The target is YtzB, an uncharacterized protein from Bacillus subtilis.

Target sequence: MKLRHLLLGAGLGICTAVVVRQYVMKPYISSEKALRIVKSAFKQRGPIDGSWIYTQPEPYNINGETVQVYKTGITRSAFGELEQYEVMVDAKTGEIVDVIDTIAS

Starting minibinder: QPPLSEAELEVEFERITRENPDTLADMMDQPRERLRGKTLTELEFARLPDGAYRFVFNFAGDDNPLIFEIDQ

The predicted pose of the binder on its target:
């Protein structure tokens, strides 16, 4: 009886973990897709030199609302001037929600 | 573009790092505060189908790898 209850509890725990994992893993876009979105958006105005991304989403406050974002960056040179941007991508939708110029050029 | 062999990747790694020192330095300066005090445990390098080069930086005790990409 005690052993049978333990086995049933373990089985239920495994099924719950599988269901939660499936839902959690599907709501967020991949970090690779997020970086692709940012690069494509910036390449519309000319070549970029490089880009970066933190692969885990993080909370970001904008307009009084907290959203999960990928924090990314873009580096390019334009007319001999260095340009660098931090770009926040909504981790659920892939929308660029903020662009911060991080250098005076 | 076809994937590179391991030997080809070693050649490209040396070339890309030699030819783009300012770009790499500028890109790594942006996340500097998050890199402070971290120990690099693994560096992955690959050429992407679109011709860009990817560096994946893994750090000790950190589950948040940092990816850099250099465009050609």
């Amino acid at each position: 009886m005690k052993l049978r209850h333990l086995l049933l509890g373990a089985g239920l725990g495994i099924c719950t973990a599988v269901v939660v994992r499936q839902y959690v893993m599907k709501p967020y876009i991949s970090s690779e897709k997020a970086l692709r979105i940012v690069k494509s958006a910036f390449k519309q105005r000319g070549p970029i030199d490089g880009s970066w991304i933190y692969t885990q989403p993080e909370p970001y406050n904008i307009n009084g609302e907290t959203v999960q974002v990928y924090k990314t960056g873009i580096t390019r040179s334009a007319f001999g001037e260095l340009e660098q941007y931090e770009v926040m991508v909504d981790a659920k939708t892939g929308e660029i929600v903020d662009v911060i110029d991080t250098i005076a050029s | 573009q076809p994937p590179l062999s391991e030997a080809e990747l070693e050649v490209e790694f040396e070339r890309i790092t030699r030819e783009n020192p300012d770009t790499l330095a500028d890109m790594m300066d942006q996340p500097r505060e998050r890199l402070r005090g971290k120990t690099l445990t693994e560096l992955e390098f690959a050429r992407l189908p679109d011709g860009a080069y990817r560096f994946v930086f893994n750090f000790a005790g950190d589950d948040n790898p940092l990816i850099f990409e250099i465009d050609q």

Every structure here is computed rather than measured, so read each effect on binding as a prediction.

Would the binder be expected to bind better or worse after D26N and D62S? Neither; it should be similar. In the binder's second helix, Asn26 does what Asp26 did, resting against target Leu82 and making a backbone hydrogen bond to target Gln84, so the charge seems dispensable. Binder loop position 62 has no lasting contact either way. The starting design stays.

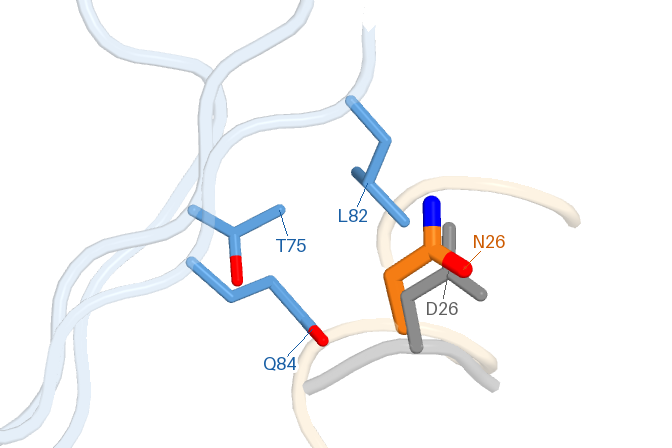
D26N beside target Thr75, Leu82 and Gln84, with the old side chain gray, the new one orange and the target's residues blue. The close-ups each come from a single predicted structure, whose polar contacts are dashed; the description keeps to bonds found in a majority of the models.

Is predicted binding lower or higher after Q30T and D63V? Higher. The binder's Gln30, in the second helix, lay against target Trp52 and Gln84 and hydrogen-bonded to Trp52 and the Tyr85 backbone; the shorter Thr30 only grazes target Thr75. Binder loop residue 63 gives up a faint touch on target Gln56.

Those losses hardly explain a gain, but the pose also shifts. Binder Arg34 now meets target Trp52 and hydrogen-bonds to Tyr54, while binder Met27 replaces Thr23 against target Asp49. The rearrangement may be what helps, though neither mutation can be credited alone. Both are carried forward.

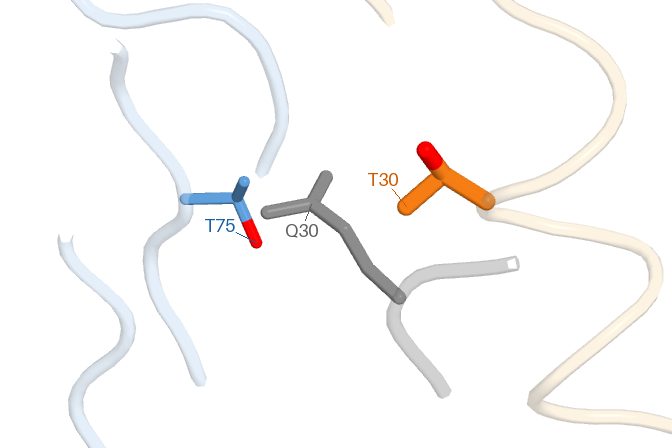
Q30T near target Thr75, with the old binder laid onto the new pose.

Do T30Q and P31N raise, lower or preserve modelled binding? They preserve it. The binder's restored Gln30 hydrogen-bonds to target Trp52, and both it and Asn31 lie against that ring, whereas Pro31 had no stable contact. Meanwhile binder Arg34 loses its newly gained contacts, so the changes may cancel. Neither mutation is kept at this step.

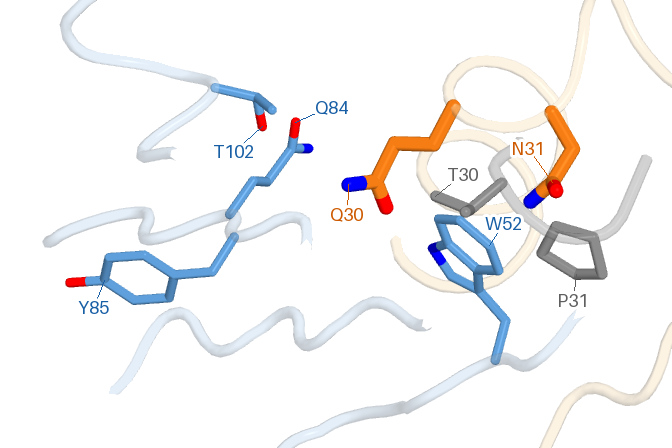
T30Q and P31N with target Trp52, Gln84, Tyr85 and Thr102, the old binder overlaid on the new pose.

What do P65H, F68T and D71N do to predicted binding strength? It falls sharply. In the binder's third strand, Asp71 formed salt bridges with target Lys39 and Lys43; neutral Asn71 keeps the backbone pairing with target Asp49 but loses both bridges. On the same strand, Phe68 leaned on target Trp52, which the small Thr68 scarcely reaches. Binder His65 retains the loop's backbone bond to target Thr55. Lost charge pairing and lost aromatic contact are both plausible causes, and all three mutations are discarded.

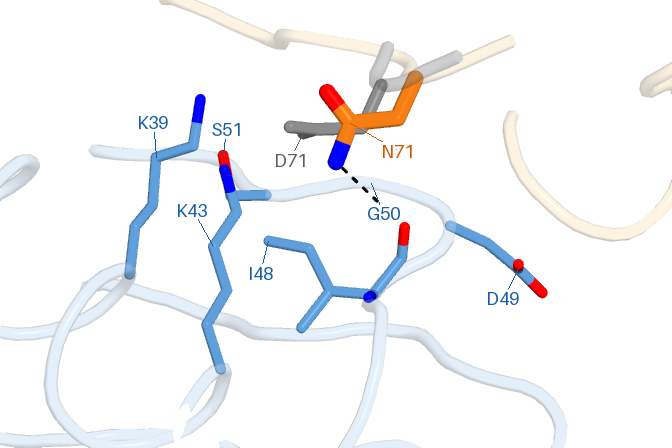
D71N among target Lys39, Lys43, Ile48, Asp49, Gly50 and Ser51.

Would passing over T30Q, P31N and T41S mean missing a better binder? Yes; this variant is predicted to bind better and becomes the best design so far. Binder Gln30 and Asn31 again engage target Trp52, which Thr30 and Pro31 did not. The pose shifts, with binder Met27 moving onto target Gly50 and Ser51 and binder Thr23 returning to target Asp49.

Only T41S separates this variant from the third step, so it appears to matter in this combination. Yet position 41, in the binder's first strand, holds no steady contact as either residue. Any effect is presumably indirect.

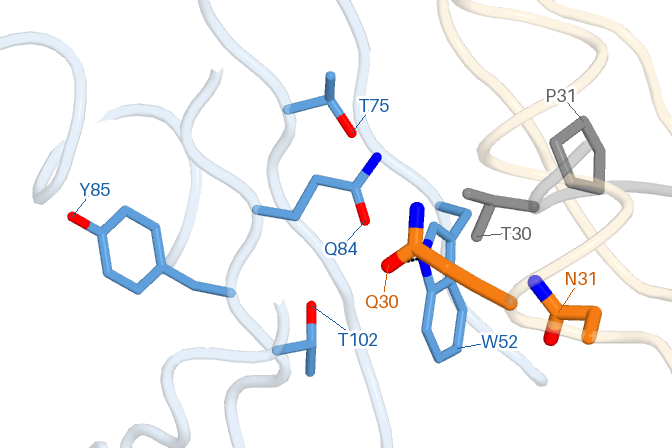
T30Q and P31N with target Trp52, Thr75, Gln84, Tyr85 and Thr102, the old binder superimposed on the new pose.

Is the variant with F13Y and D26N worse at binding than the best design so far? No, it is predicted to be better, and both mutations are kept. Position 13, in the binder's first helix, has no persistent contact before or after. Binder Asn26 brushes target Leu82 and Gln84 as Asp26 did, and now Thr75 too. The pose shifts again, but these light contacts do not explain the gain.

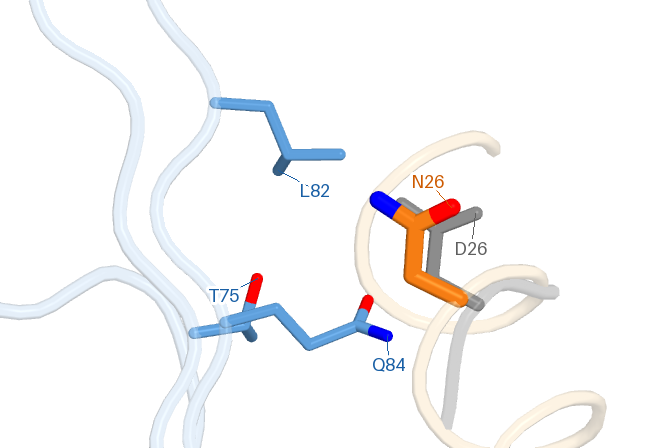
D26N alongside target Thr75, Leu82 and Gln84.

Should we expect better or worse binding after M27T, R34W and N64Q? Neither, apparently. The binder's long Met27 spread across target Gly50, Ser51, Trp52 and Thr75, while Thr27 reaches only Trp52. Binder Trp34 stays against target Tyr54 but cannot replace arginine's salt bridge to Glu58. In the binder's loop, Gln64 keeps target Gln56 and lets go of Tyr54. New hydrogen bonds, from binder Asn31 to target Tyr54 and from binder Asn26 to target Gln84, may compensate. The best design so far is unchanged.

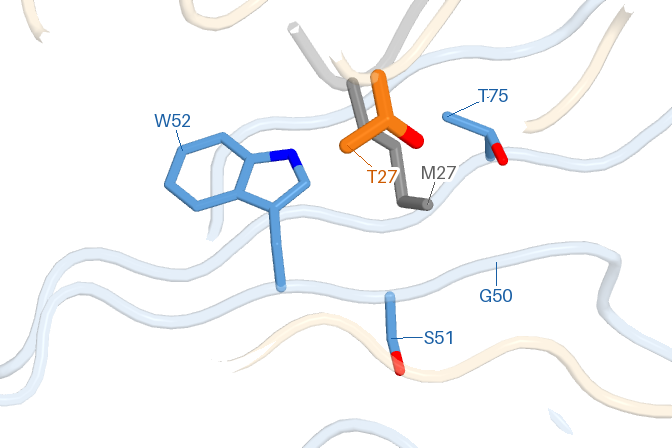
M27T facing target Gly50, Ser51, Trp52 and Thr75.

Is computed binding lower or higher after P49S and F68I? Essentially the same, and neither is adopted. Binder loop position 49 has no regular partner on the target in either form. Binder Ile68 only skims target Ser51 and Trp52, where Phe68 sat against the tryptophan. This suggests that an aromatic ring is not essential at position 68.

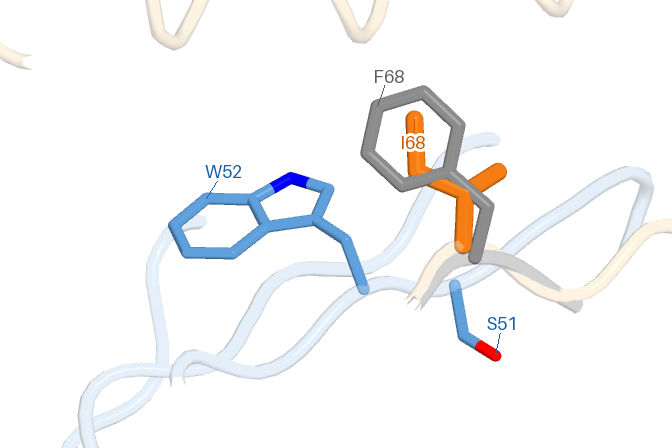
F68I next to target Ser51 and Trp52.

Do Q30L and R34K raise, lower or preserve predicted binding? They lower it slightly. Binder Leu30 still touches target Gln84, but it leaves Trp52 and has no amide to make glutamine's hydrogen bond. Binder Lys34 remains on target Tyr54 yet, despite its positive charge, loses the salt bridge to Glu58. The pose shifts and the binder's first helix meets target Met1, apparently without making up the difference. The pair is set aside.

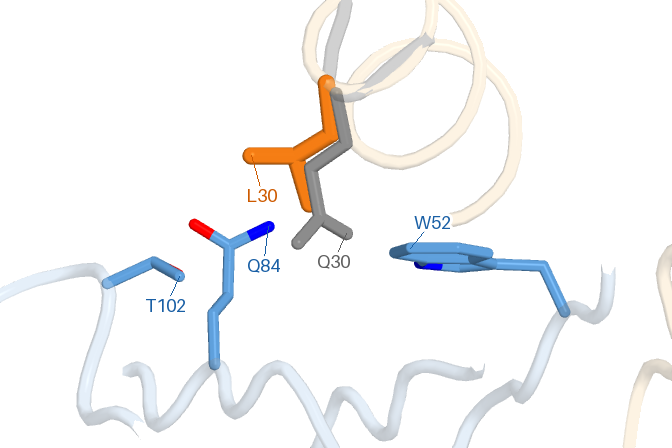
Q30L with target Trp52, Gln84 and Thr102, the old binder laid over the new pose.

What is the expected impact of Q30S and F68S on binding strength? A slight decrease, so neither goes forward. Binder Ser30 touches target Trp52 without glutamine's hydrogen bond or its contact with Gln84. Binder Ser68 trades phenylalanine's contact with target Trp52 for a hydrogen bond to the Ser51 backbone, and binder Met27 slips off target Gly50 and Ser51. Two small polar side chains probably cover this patch less well.

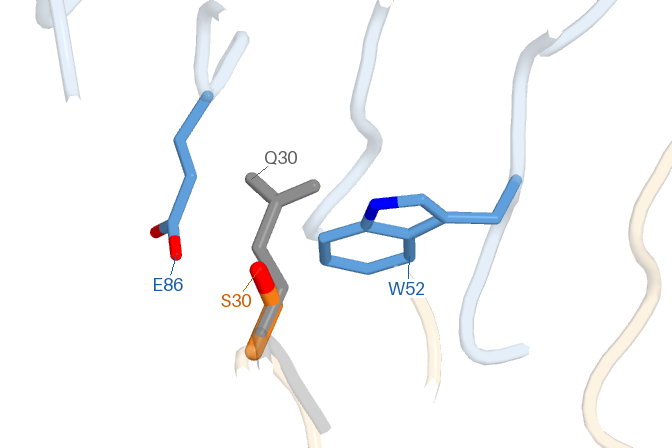
Q30S near target Trp52 and Glu86, with the old binder overlaid on the new pose.

If we skipped E44L and F68I, would we miss a better binder? No, predicted binding is about the same. Position 44, in the binder's first strand, makes no sustained contact as glutamate or leucine. Binder Ile68 again exchanges phenylalanine's packing for a light touch on target Ser51 and Trp52, and again seems tolerated. The best design so far stands.

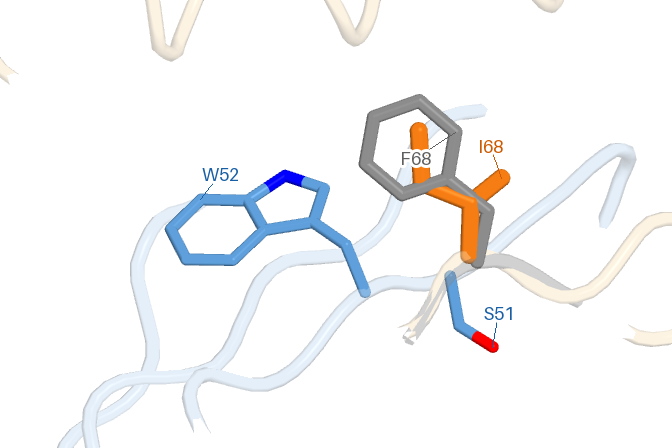
F68I beside target Ser51 and Trp52.

Does the variant with L66M and D71Y bind worse than the best design so far? Yes, it is predicted to, and it is dropped. In the binder's third strand, Met66 adds target Trp52 and Ile53 to leucine's contact with Tyr54. Binder Tyr71 hydrogen-bonds to target Lys39 and Lys43, replacing aspartate's salt bridges, and binder Asp50 now pairs with those lysines instead. As in the fourth step, a decline accompanies the loss of charge at position 71, which suggests that the lysines favor a carboxylate there. Neither step tests that alone, however.

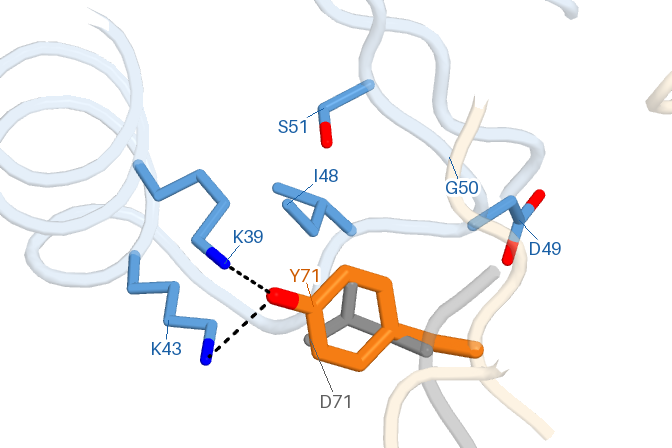
D71Y among target Lys39, Lys43, Ile48, Asp49, Gly50 and Ser51.

Would modelled binding be better or worse after R54Q and D62T? Neither; it comes out similar, and nothing is carried forward. In the binder's second strand, Gln54 loses arginine's salt bridge to target Glu32, while binder loop residue 62 loses a glancing contact with target Tyr54. Either that bridge contributes little, or new contacts between the binder's first helix and target Met1 offset it.

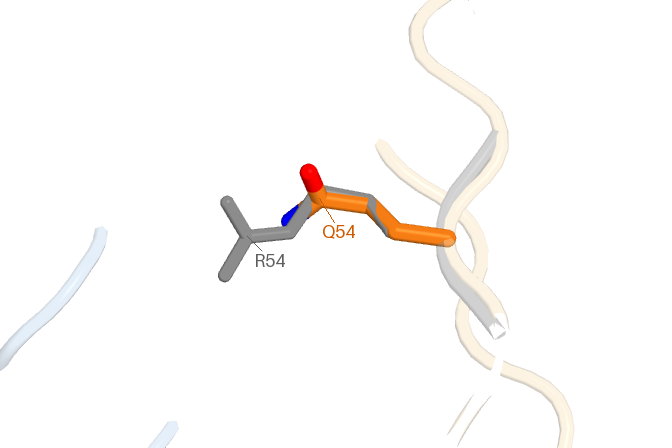
R54Q, with the old binder laid onto the new pose and no target residue close enough to draw.

Is predicted binding lower or higher after N26S and I70N? Far lower, and both are rejected. Binder Asn26 only brushed target Thr75, Leu82 and Gln84, and binder Ile70 hardly met target Asp49. The variant cannot be placed reliably on the target, so there are no new contacts to explain the drop. Replacing a hydrophobic, strand-favoring isoleucine with asparagine might unsettle the binder's third strand, but that is conjecture.

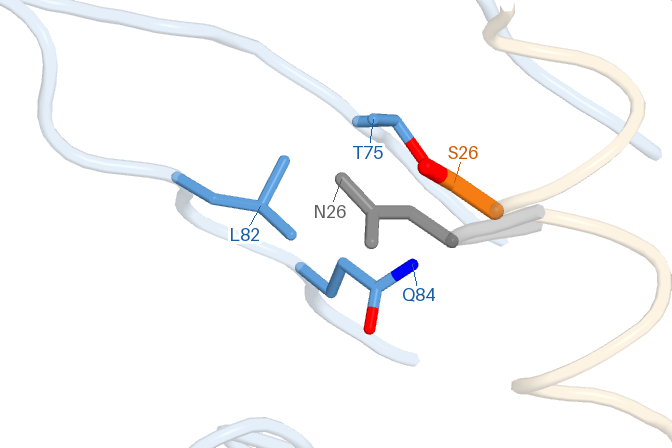
N26S with target Thr75, Leu82 and Gln84, the old binder superimposed on the new pose.

The best design overall comes from the sixth step and carries F13Y, D26N, P31N, T41S and D63V, with Gln30 restored. It is predicted to bind far better than the start, and its interface is modelled with confidence.

Final sequence: QPPLSEAELEVEYERITRENPDTLANMMDQNRERLRGKTLSELEFARLPDGAYRFVFNFAGDVNPLIFEIDQ

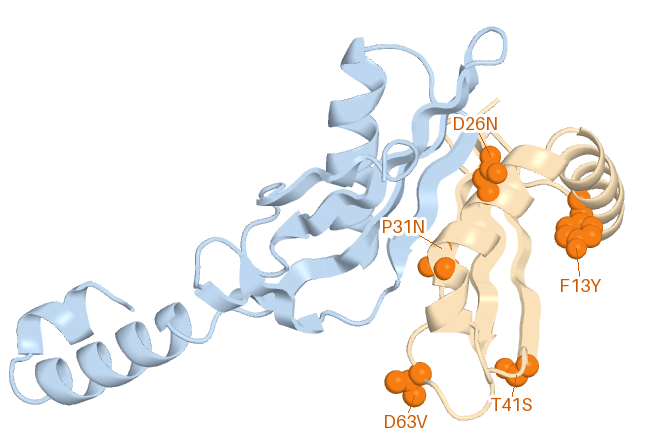
The whole final complex, with the target pale blue, the binder pale orange and the side chains that differ from the start as orange spheres.

So what does YtzB want from a binder? The predictions favor a strand laid along the target's own, with the backbones of binder Pro65, Ile67, Glu69 and Asp71 bonding to target Thr55, Ile53, Ser51 and Asp49. Acidic side chains suit one end, where binder Glu69 pairs with target Lys39, and binder Asp71 with both Lys39 and Lys43.

They also favor covering the target's aromatic rings. Target Trp52 takes hydrophobic contact from binder Met27 and Phe68, along with the amides of Gln30 and Asn31, while target Tyr54 takes binder Arg34, Asn64 and Leu66. There is latitude here: binder variants with Thr27, Thr30, Trp34 or Ile68 hold up, as does one without Arg54.

The predictions argue against removing the charge at binder position 71, putting a small polar residue at 68, placing leucine or serine at 30, or replacing Ile70 with asparagine. Each warning is an inference from mutations made in combination.